# Fitting a nanobody to the strands of a Rothia PqqD family protein

This site on a PqqD family protein from Rothia poses a mixed chemical problem. Its strands and neighbouring loops expose nonpolar side chains beside polar backbone groups, so a binder has to cover the former without leaving the latter short of hydrogen bonds. All structures and binding effects here are computed, not measured.

Target sequence: MSSLYQRAPHTAFVEGADGDGVASAASYVANLLTSEIAVLNGPSTLIWEILETPSTSEAIISEITEMYGVPRETVAPSVLGFLDSLVGRGLVVHQ

Starting nanobody: ELQLVESGGGLVQAGGSLTVSCAASGFTAGFLIAGWSRQAPGKERELVAAINDLGSTQYADTVKGRFTISRDNAKNTLYLQMNSLKPEDTAMYYCAKVIVLGSELRFYWGQGTQVTVSG

Computed backbone of the complex, before any changes:
């Protein structure tokens, strides 16, 4: 049985854009009950988008490696560290 | 200090409709993310609806199809239109906003407005 990461309840998201689809702007997640806010960029925005569906860390890492064309070992520690930080901040639930 | 003020609560019959609103006291401030939460007696607070500054919305499953969150872009007033109200919608309704002030992100809550649905 695989453990799953998923968005915590009561979180809301805005993808960074100025209305014309400029892709480099920061994205934001907030837990609207606890007031925790995270600022997301690039790969971390993609991780949040993947978590629209509960996902294992392996599935998340695979999507990142596929999207960016990078070796798994290049990104896996950063992806896991980021997921753990969001769990500690109450923006993601792991179980 | 900036305060959010909710209004429009009241008593309504089941099946009825009500709109609550949320504005900032003292000045109009834009928001990145805003939402409505509620707390019924003896229950935990729950997020009901959220909207971001791109107009994207999300809803709790218990209110989908009945509630609509929106904003007045000129005044940055947040609204929750509640239709087909049920007694279980009875709660204190709170707004929350994430606002950019200068270079900082600030989170604000209001004190709430009571909605009571009689059946």
């Amino acid at each position: 049985m695989s453990s799953l990461y998923q968005r915590a309840p009561h979180t809301a998201f805005v993808e960074g854009a100025d209305g014309d689809g400029v892709a480099s702007a920061a994205s934001y997640v907030a837990n609207l009950l606890t007031s925790e806010i995270a600022v997301l960029n690039g790969p971390s925005t993609l991780i949040w988008e993947i978590l629209e569906t509960p996902s294992t860390s392996e599935a998340i890492i695979s999507e990142i490696t596929e999207m960016y064309g990078v070796p798994r070992e290049t990104v896996a520690p950063s992806v896991l560290g980021f997921l753990d930080s969001l769990v500690g901040r109450g923006l993601v639930v792991h179980q | 200090e900036l305060q959010l003020v909710e209004s429009g609560g009241g008593l309504v019959q089941a099946g009825g409709s009500l709109t609550v609103s949320c504005a900032a006291s003292g000045f109009t401030a834009g928001f990145l993310i805003a939402g409505w939460s509620r707390q019924a007696p003896g229950k935990e607070r729950e997020l009901v609806a959220a909207i971001n500054d791109l107009g994207s919305t999300q809803y709790a499953d218990t209110v989908k199809g009945r509630f609509t969150i929106s904003r007045d872009n000129a005044k940055n007033t947040l609204y929750l239109q509640m239709n087909s109200l049920k007694p279980e919608d009875t709660a204190m309704y709170y707004c929350a906003k994430v606002i950019v002030l200068g270079s900082e992100l600030r989170f604000y809550w209001g004190q709430g407005t009571q909605v009571t649905v009689s059946g």

Numbering is sequential along each chain, with no antibody scheme. Each trial edits the best design so far, called the baseline, and is compared with it.

## The nonpolar patch and the strand beside it

Trial 1 changes binder Ile33 to Met in CDR1, and the predicted outcome is a large decline in binding. Ile33 nestles among target Ala12, Phe13, Val14, Tyr28 and Leu32, whereas the variant cannot be placed reliably. Methionine is also nonpolar, so the loss may reflect its longer, more flexible shape.

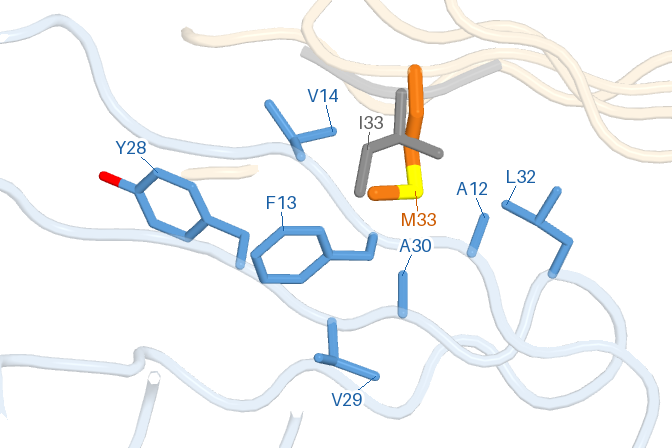
Binder Ile33 to Met, with the old side chain gray, the new one orange, and target residues including Phe13, Val14 and Tyr28 blue. Each close-up shows one of several predicted models, with close polar atoms joined by dashes; the description keeps to bonds found in a majority of the models.

In trial 2, binder Phe107 to Ile in CDR3 is judged far worse for predicted binding. The ring rests against target Leu32 and Ser35, and its replacement yields no dependable complex. A shorter side chain that branches near the backbone may fail to span this surface.

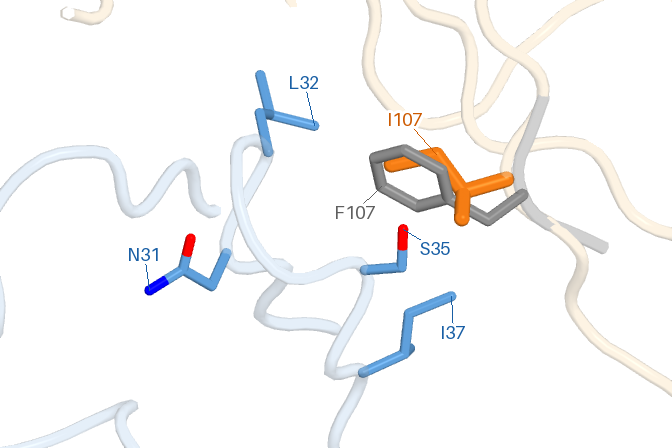
Binder Phe107 to Ile, beside target Asn31, Leu32, Ser35 and Ile37.

The computed verdict on trial 3, binder Ala96 to Met in CDR3, is much worse binding. Alanine only grazes target Leu32, and the variant's position on the target is uncertain. A light contact need not mean there is room for a long side chain.

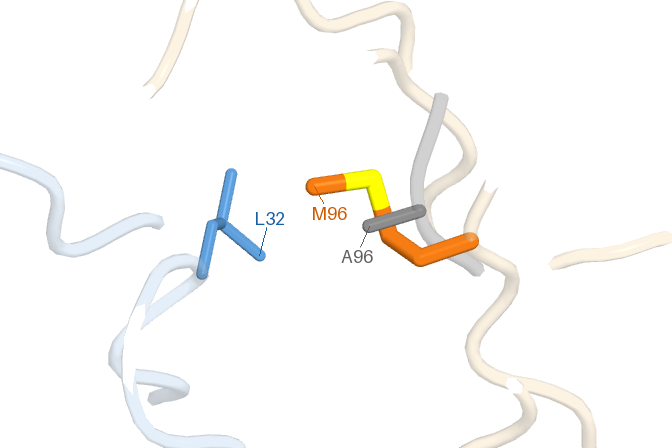
Binder Ala96 to Met, beside target Leu32.

With binder Gln58 to Trp in CDR2, trial 4 is expected to bind far worse. Glutamine hydrogen-bonds to the backbone of target Thr11 and lies against Ala12. No trustworthy arrangement emerges with tryptophan, whose bulky ring probably cannot reproduce the amide's bond.

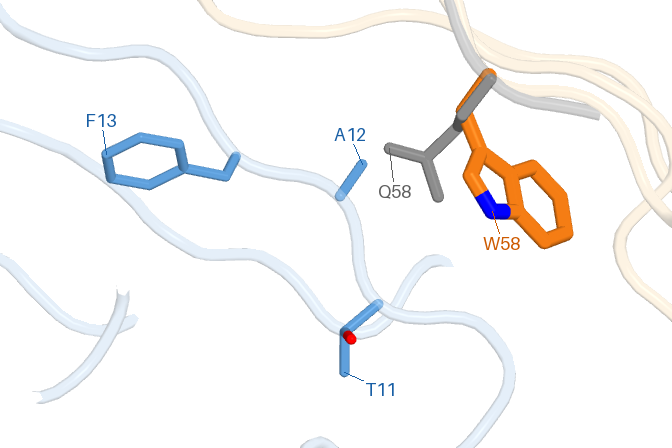
Binder Gln58 to Trp, laid onto the baseline pose near target Thr11, Ala12 and Phe13.

Trial 5 modifies the binder through Phe107 to Tyr, and predicted affinity falls sharply. The contacts with target Leu32 and Ser35 give way to an uncertain pose. Tyrosine adds only a hydroxyl, which may crowd the site or be buried without a partner.

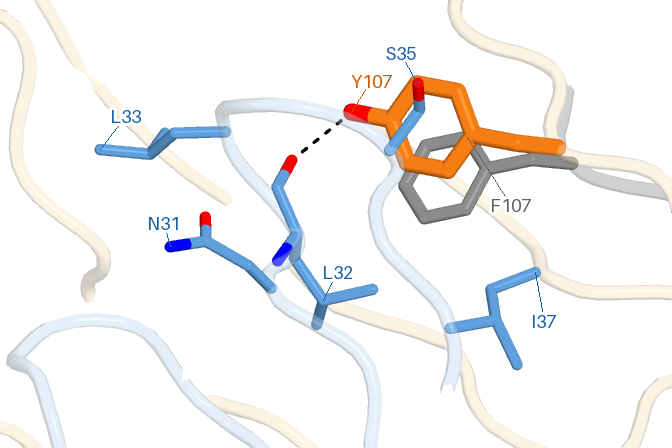
Binder Phe107 to Tyr, with target residues including Leu32, Leu33 and Ser35.

Trial 6 changes binder Gln58 to Phe, and modelled binding declines steeply. The variant has no reliable placement, and its ring cannot make glutamine's bond to target Thr11. Together with the tryptophan result, this suggests that aromatic surface is a poor substitute for that bond.

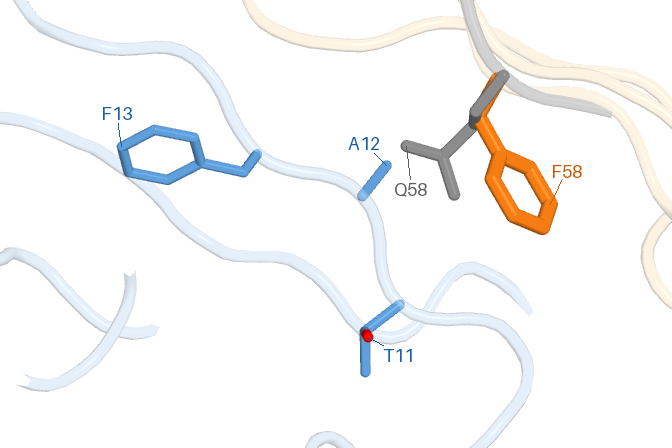
Binder Gln58 to Phe, overlaid on the baseline pose beside target Thr11, Ala12 and Phe13.

In trial 7, binder Asn52 to Phe in CDR2 is predicted to bind far worse than the baseline. Asparagine bonds to the backbone of target Phe13 and touches Val14, while the variant's contacts cannot be trusted. A compact polar group likely suits this exposed backbone better than a large ring.

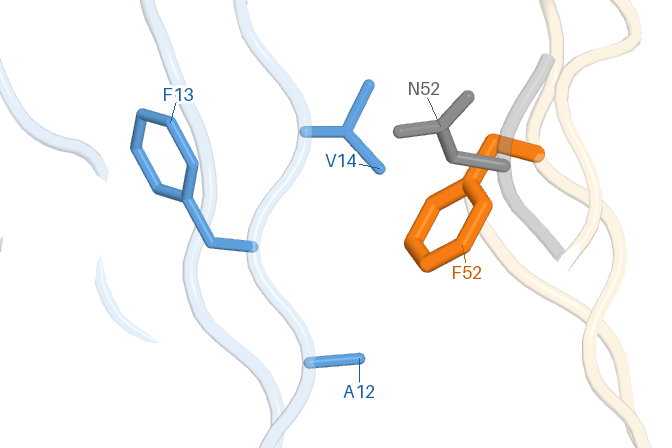
Binder Asn52 to Phe, beside target Ala12, Phe13 and Val14.

The computed verdict on trial 8, binder Ile33 to Leu, is greatly worsened binding. Isoleucine's fit among target Val14, Tyr28 and their neighbours is replaced by no clear binding mode. Leucine is the same size but branches farther out, which points to shape as the requirement. The starting design remains the baseline.

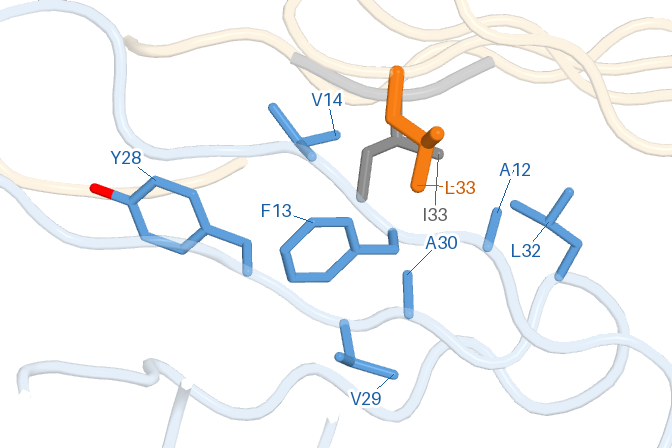
Binder Ile33 to Leu, among target residues including Ala12, Val14, Tyr28 and Leu32.

## Around target Val14 and Tyr28

With binder Asp53 to Ser in CDR2, trial 9 is predicted to bind better. Both side chains only brush target Val14, but binder Ile33 gains a contact with target Val29. Removing a charge at the rim may make burial easier or let the loops settle differently. Ser53 is carried forward.

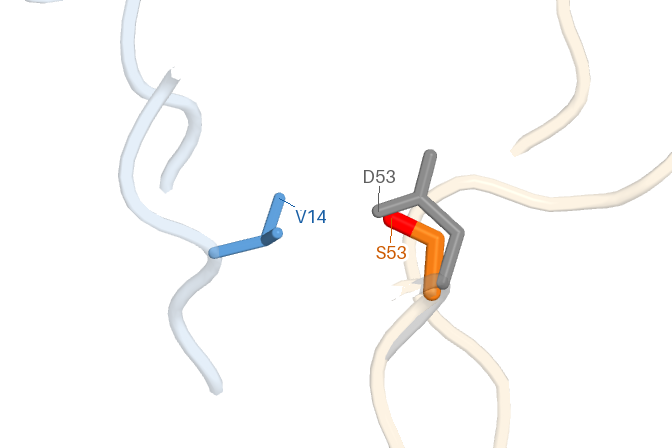
Binder Asp53 to Ser, beside target Val14.

Trial 10 modifies the binder through Val100 to Ile in CDR3, and predicted affinity rises. Valine has no consistent contact with the target, whereas isoleucine just reaches target Tyr28. The extra carbon plausibly covers a little more of the ring while preserving the branch near the backbone. Ile100 joins the baseline.

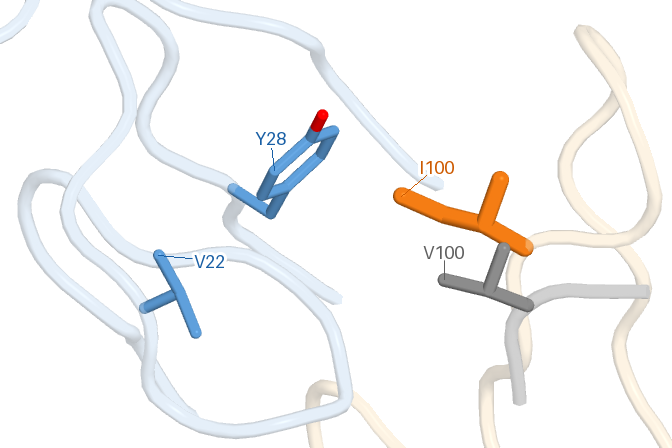
Binder Val100 to Ile, near target Val22 and Tyr28.

Trial 11 changes binder Ala34 to Leu in CDR1, and the result is a large drop in computed binding. Alanine lightly touches target Leu32, but leucine finds no lasting contact. Binder Ile33 also loses target Tyr28 and Val29, and binder Ser53 loses a bond to the target Asp18 backbone that the current baseline makes. The added bulk seems to displace the surrounding loops.

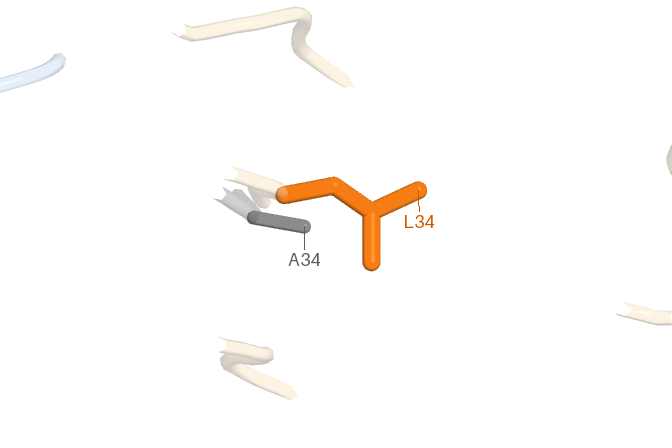
Binder Ala34 to Leu, with no target residue near enough to be drawn.

Trial 12 tests binder Asn52 to Phe on the updated baseline, and its predicted binding is far worse. The bond to target Phe13 and the contact with Val14 again give way to an unresolved pose. Ser53 and Ile100 apparently do nothing to make the ring acceptable.

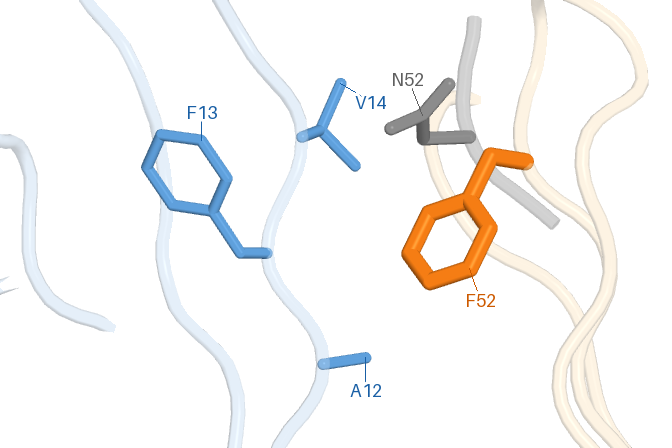
Binder Asn52 to Phe, with target Ala12, Phe13 and Val14.

## The CDR2 and CDR3 flanks

Trial 13 combines binder Ala50 to Met and Asn52 to Val in CDR2 with Phe107 to Asn, and the computed verdict is much worse binding. In the baseline, Ala50 skims target Ala12 and Leu32, Asn52 bonds to target Phe13, and Phe107 covers target Leu32, Ser35 and now Ile37. The variant cannot be positioned with confidence. Crowding at 50, a lost bond at 52 and polarity at 107 are all plausible causes, but this trial cannot separate them.

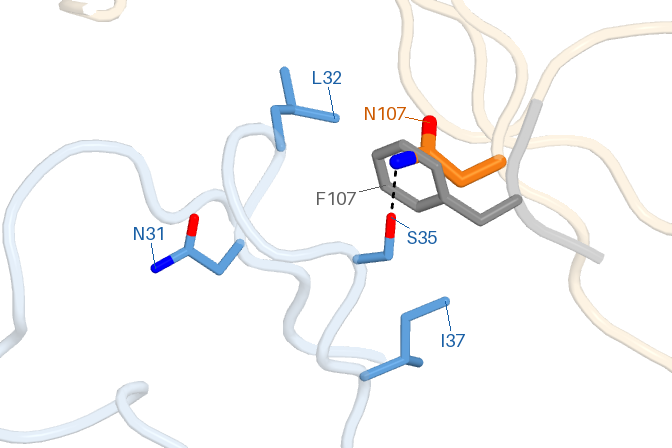
Binder Phe107 to Asn, beside target Asn31, Leu32, Ser35 and Ile37.

Trial 14 combines binder Leu54 to Arg in CDR2 with Leu105 to Pro and Phe107 to Met in CDR3, and the variant is expected to bind better. Leu54 touches target Val14, Ala17 and Gly21; arginine keeps only Val14 of these but bonds to the backbone of target Glu15. Pro105 retains leucine's contacts with target Tyr28 and Ile37 and adds Val39. Met107 covers the same target residues as phenylalanine.

Elsewhere, binder Trp109 gains a hydrogen bond to target Ser35, while binder Leu32 loses target Val14 and binder Ser53 loses its bond to target Asp18. Proline may stiffen CDR3, and methionine may supply nonpolar reach without an early branch or a polar tip. No single edit can take the credit, and all three enter the baseline.

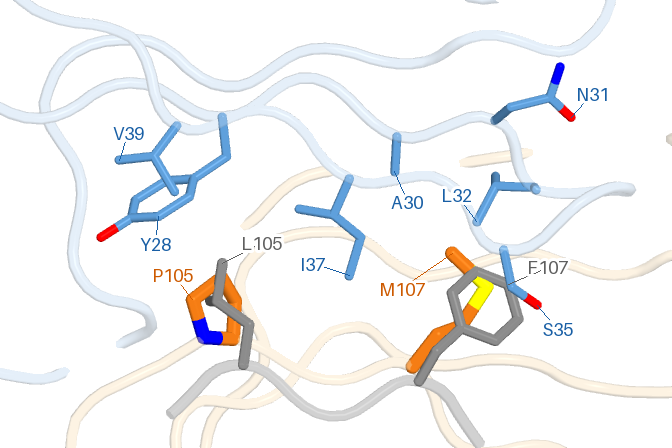
Binder Phe107 to Met and Leu105 to Pro, with target residues including Tyr28, Leu32, Ser35, Ile37 and Val39.

## Around target Ala12 and Leu32

Trial 15 modifies the binder through Ala50 to Val, and predicted affinity falls. Alanine's faint contacts with target Ala12 and Leu32 become firmer packing against Leu32, but binder Trp109 loses target Leu33. The larger residue may act as a wedge, tightening one contact at another's expense.

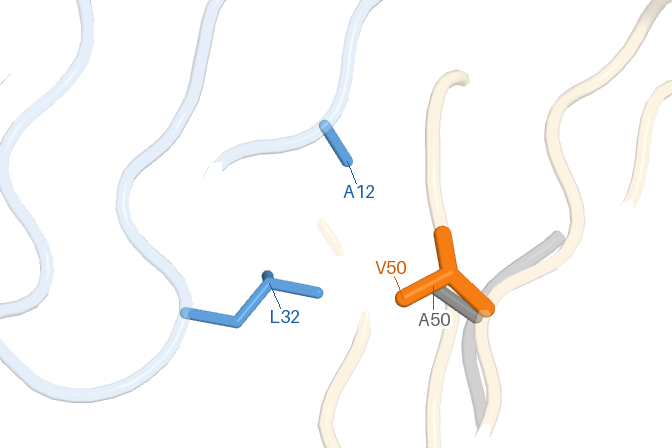
Binder Ala50 to Val, beside target Ala12 and Leu32.

Trial 16 changes binder Ile33 to Trp, and the modelled outcome is a large decline in binding. Tryptophan keeps isoleucine's partners and adds target Val29 and Ala30, while binder Leu32 regains target Val14. However, binder Asn52 and Gln58 lose their bonds to the target backbone, and binder Arg54 no longer rests on target Val14. The ring probably pushes CDR2 out of position, so the extra packing comes at too high a price.

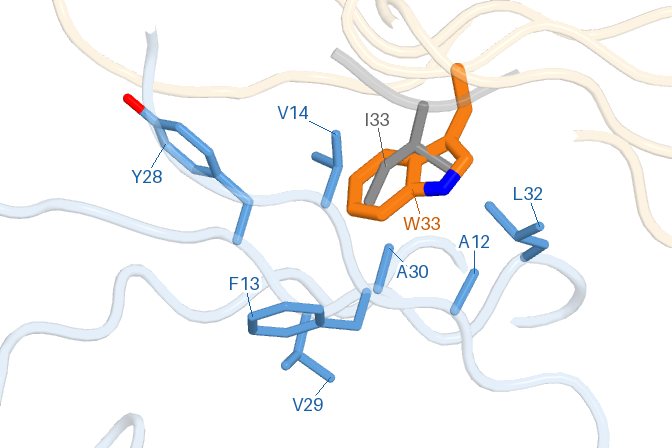
Binder Ile33 to Trp, among target residues including Val14, Tyr28, Val29 and Ala30.

## The whole interface

The best design comes from trial 14 and carries Asp53 to Ser, Leu54 to Arg, Val100 to Ile, Leu105 to Pro and Phe107 to Met. It is predicted to bind far better than the start, with a confidently modelled interface.

Final sequence: ELQLVESGGGLVQAGGSLTVSCAASGFTAGFLIAGWSRQAPGKERELVAAINSRGSTQYADTVKGRFTISRDNAKNTLYLQMNSLKPEDTAMYYCAKVIILGSEPRMYWGQGTQVTVSG

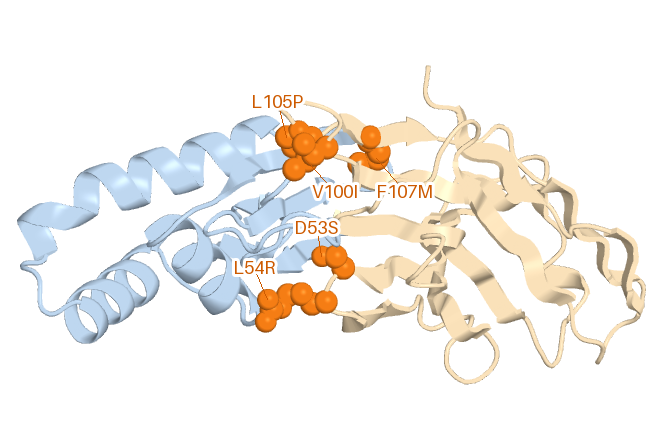
The final complex, with the target pale blue, the binder pale orange, and side chains that differ from the start as orange spheres.

The predictions favor a closely fitted nonpolar centre bordered by hydrogen bonds to the target backbone. Binder Ile33 fills that centre better than Met, Leu or Trp, while the amides of binder Asn52 and Gln58 bond to target Phe13 and Thr11. At the binder's rim, serine is favored over aspartate at 53, and isoleucine over valine at 100.

Binder Arg54, Pro105 and Met107 are favored as a set, pairing another backbone bond with nonpolar cover for target Tyr28, Leu32, Ile37 and Val39. Binder framework residues Arg45, Leu47 and Trp109 gather around target Leu32 and Leu33, though no trial tests replacing them.

Within the binder, the predictions argue against aromatic rings at 52 and 58, isoleucine or tyrosine at 107, and enlarging the alanines at 34, 50 and 96. They favor added packing only where it leaves the central fit and the bonds to the target strand intact.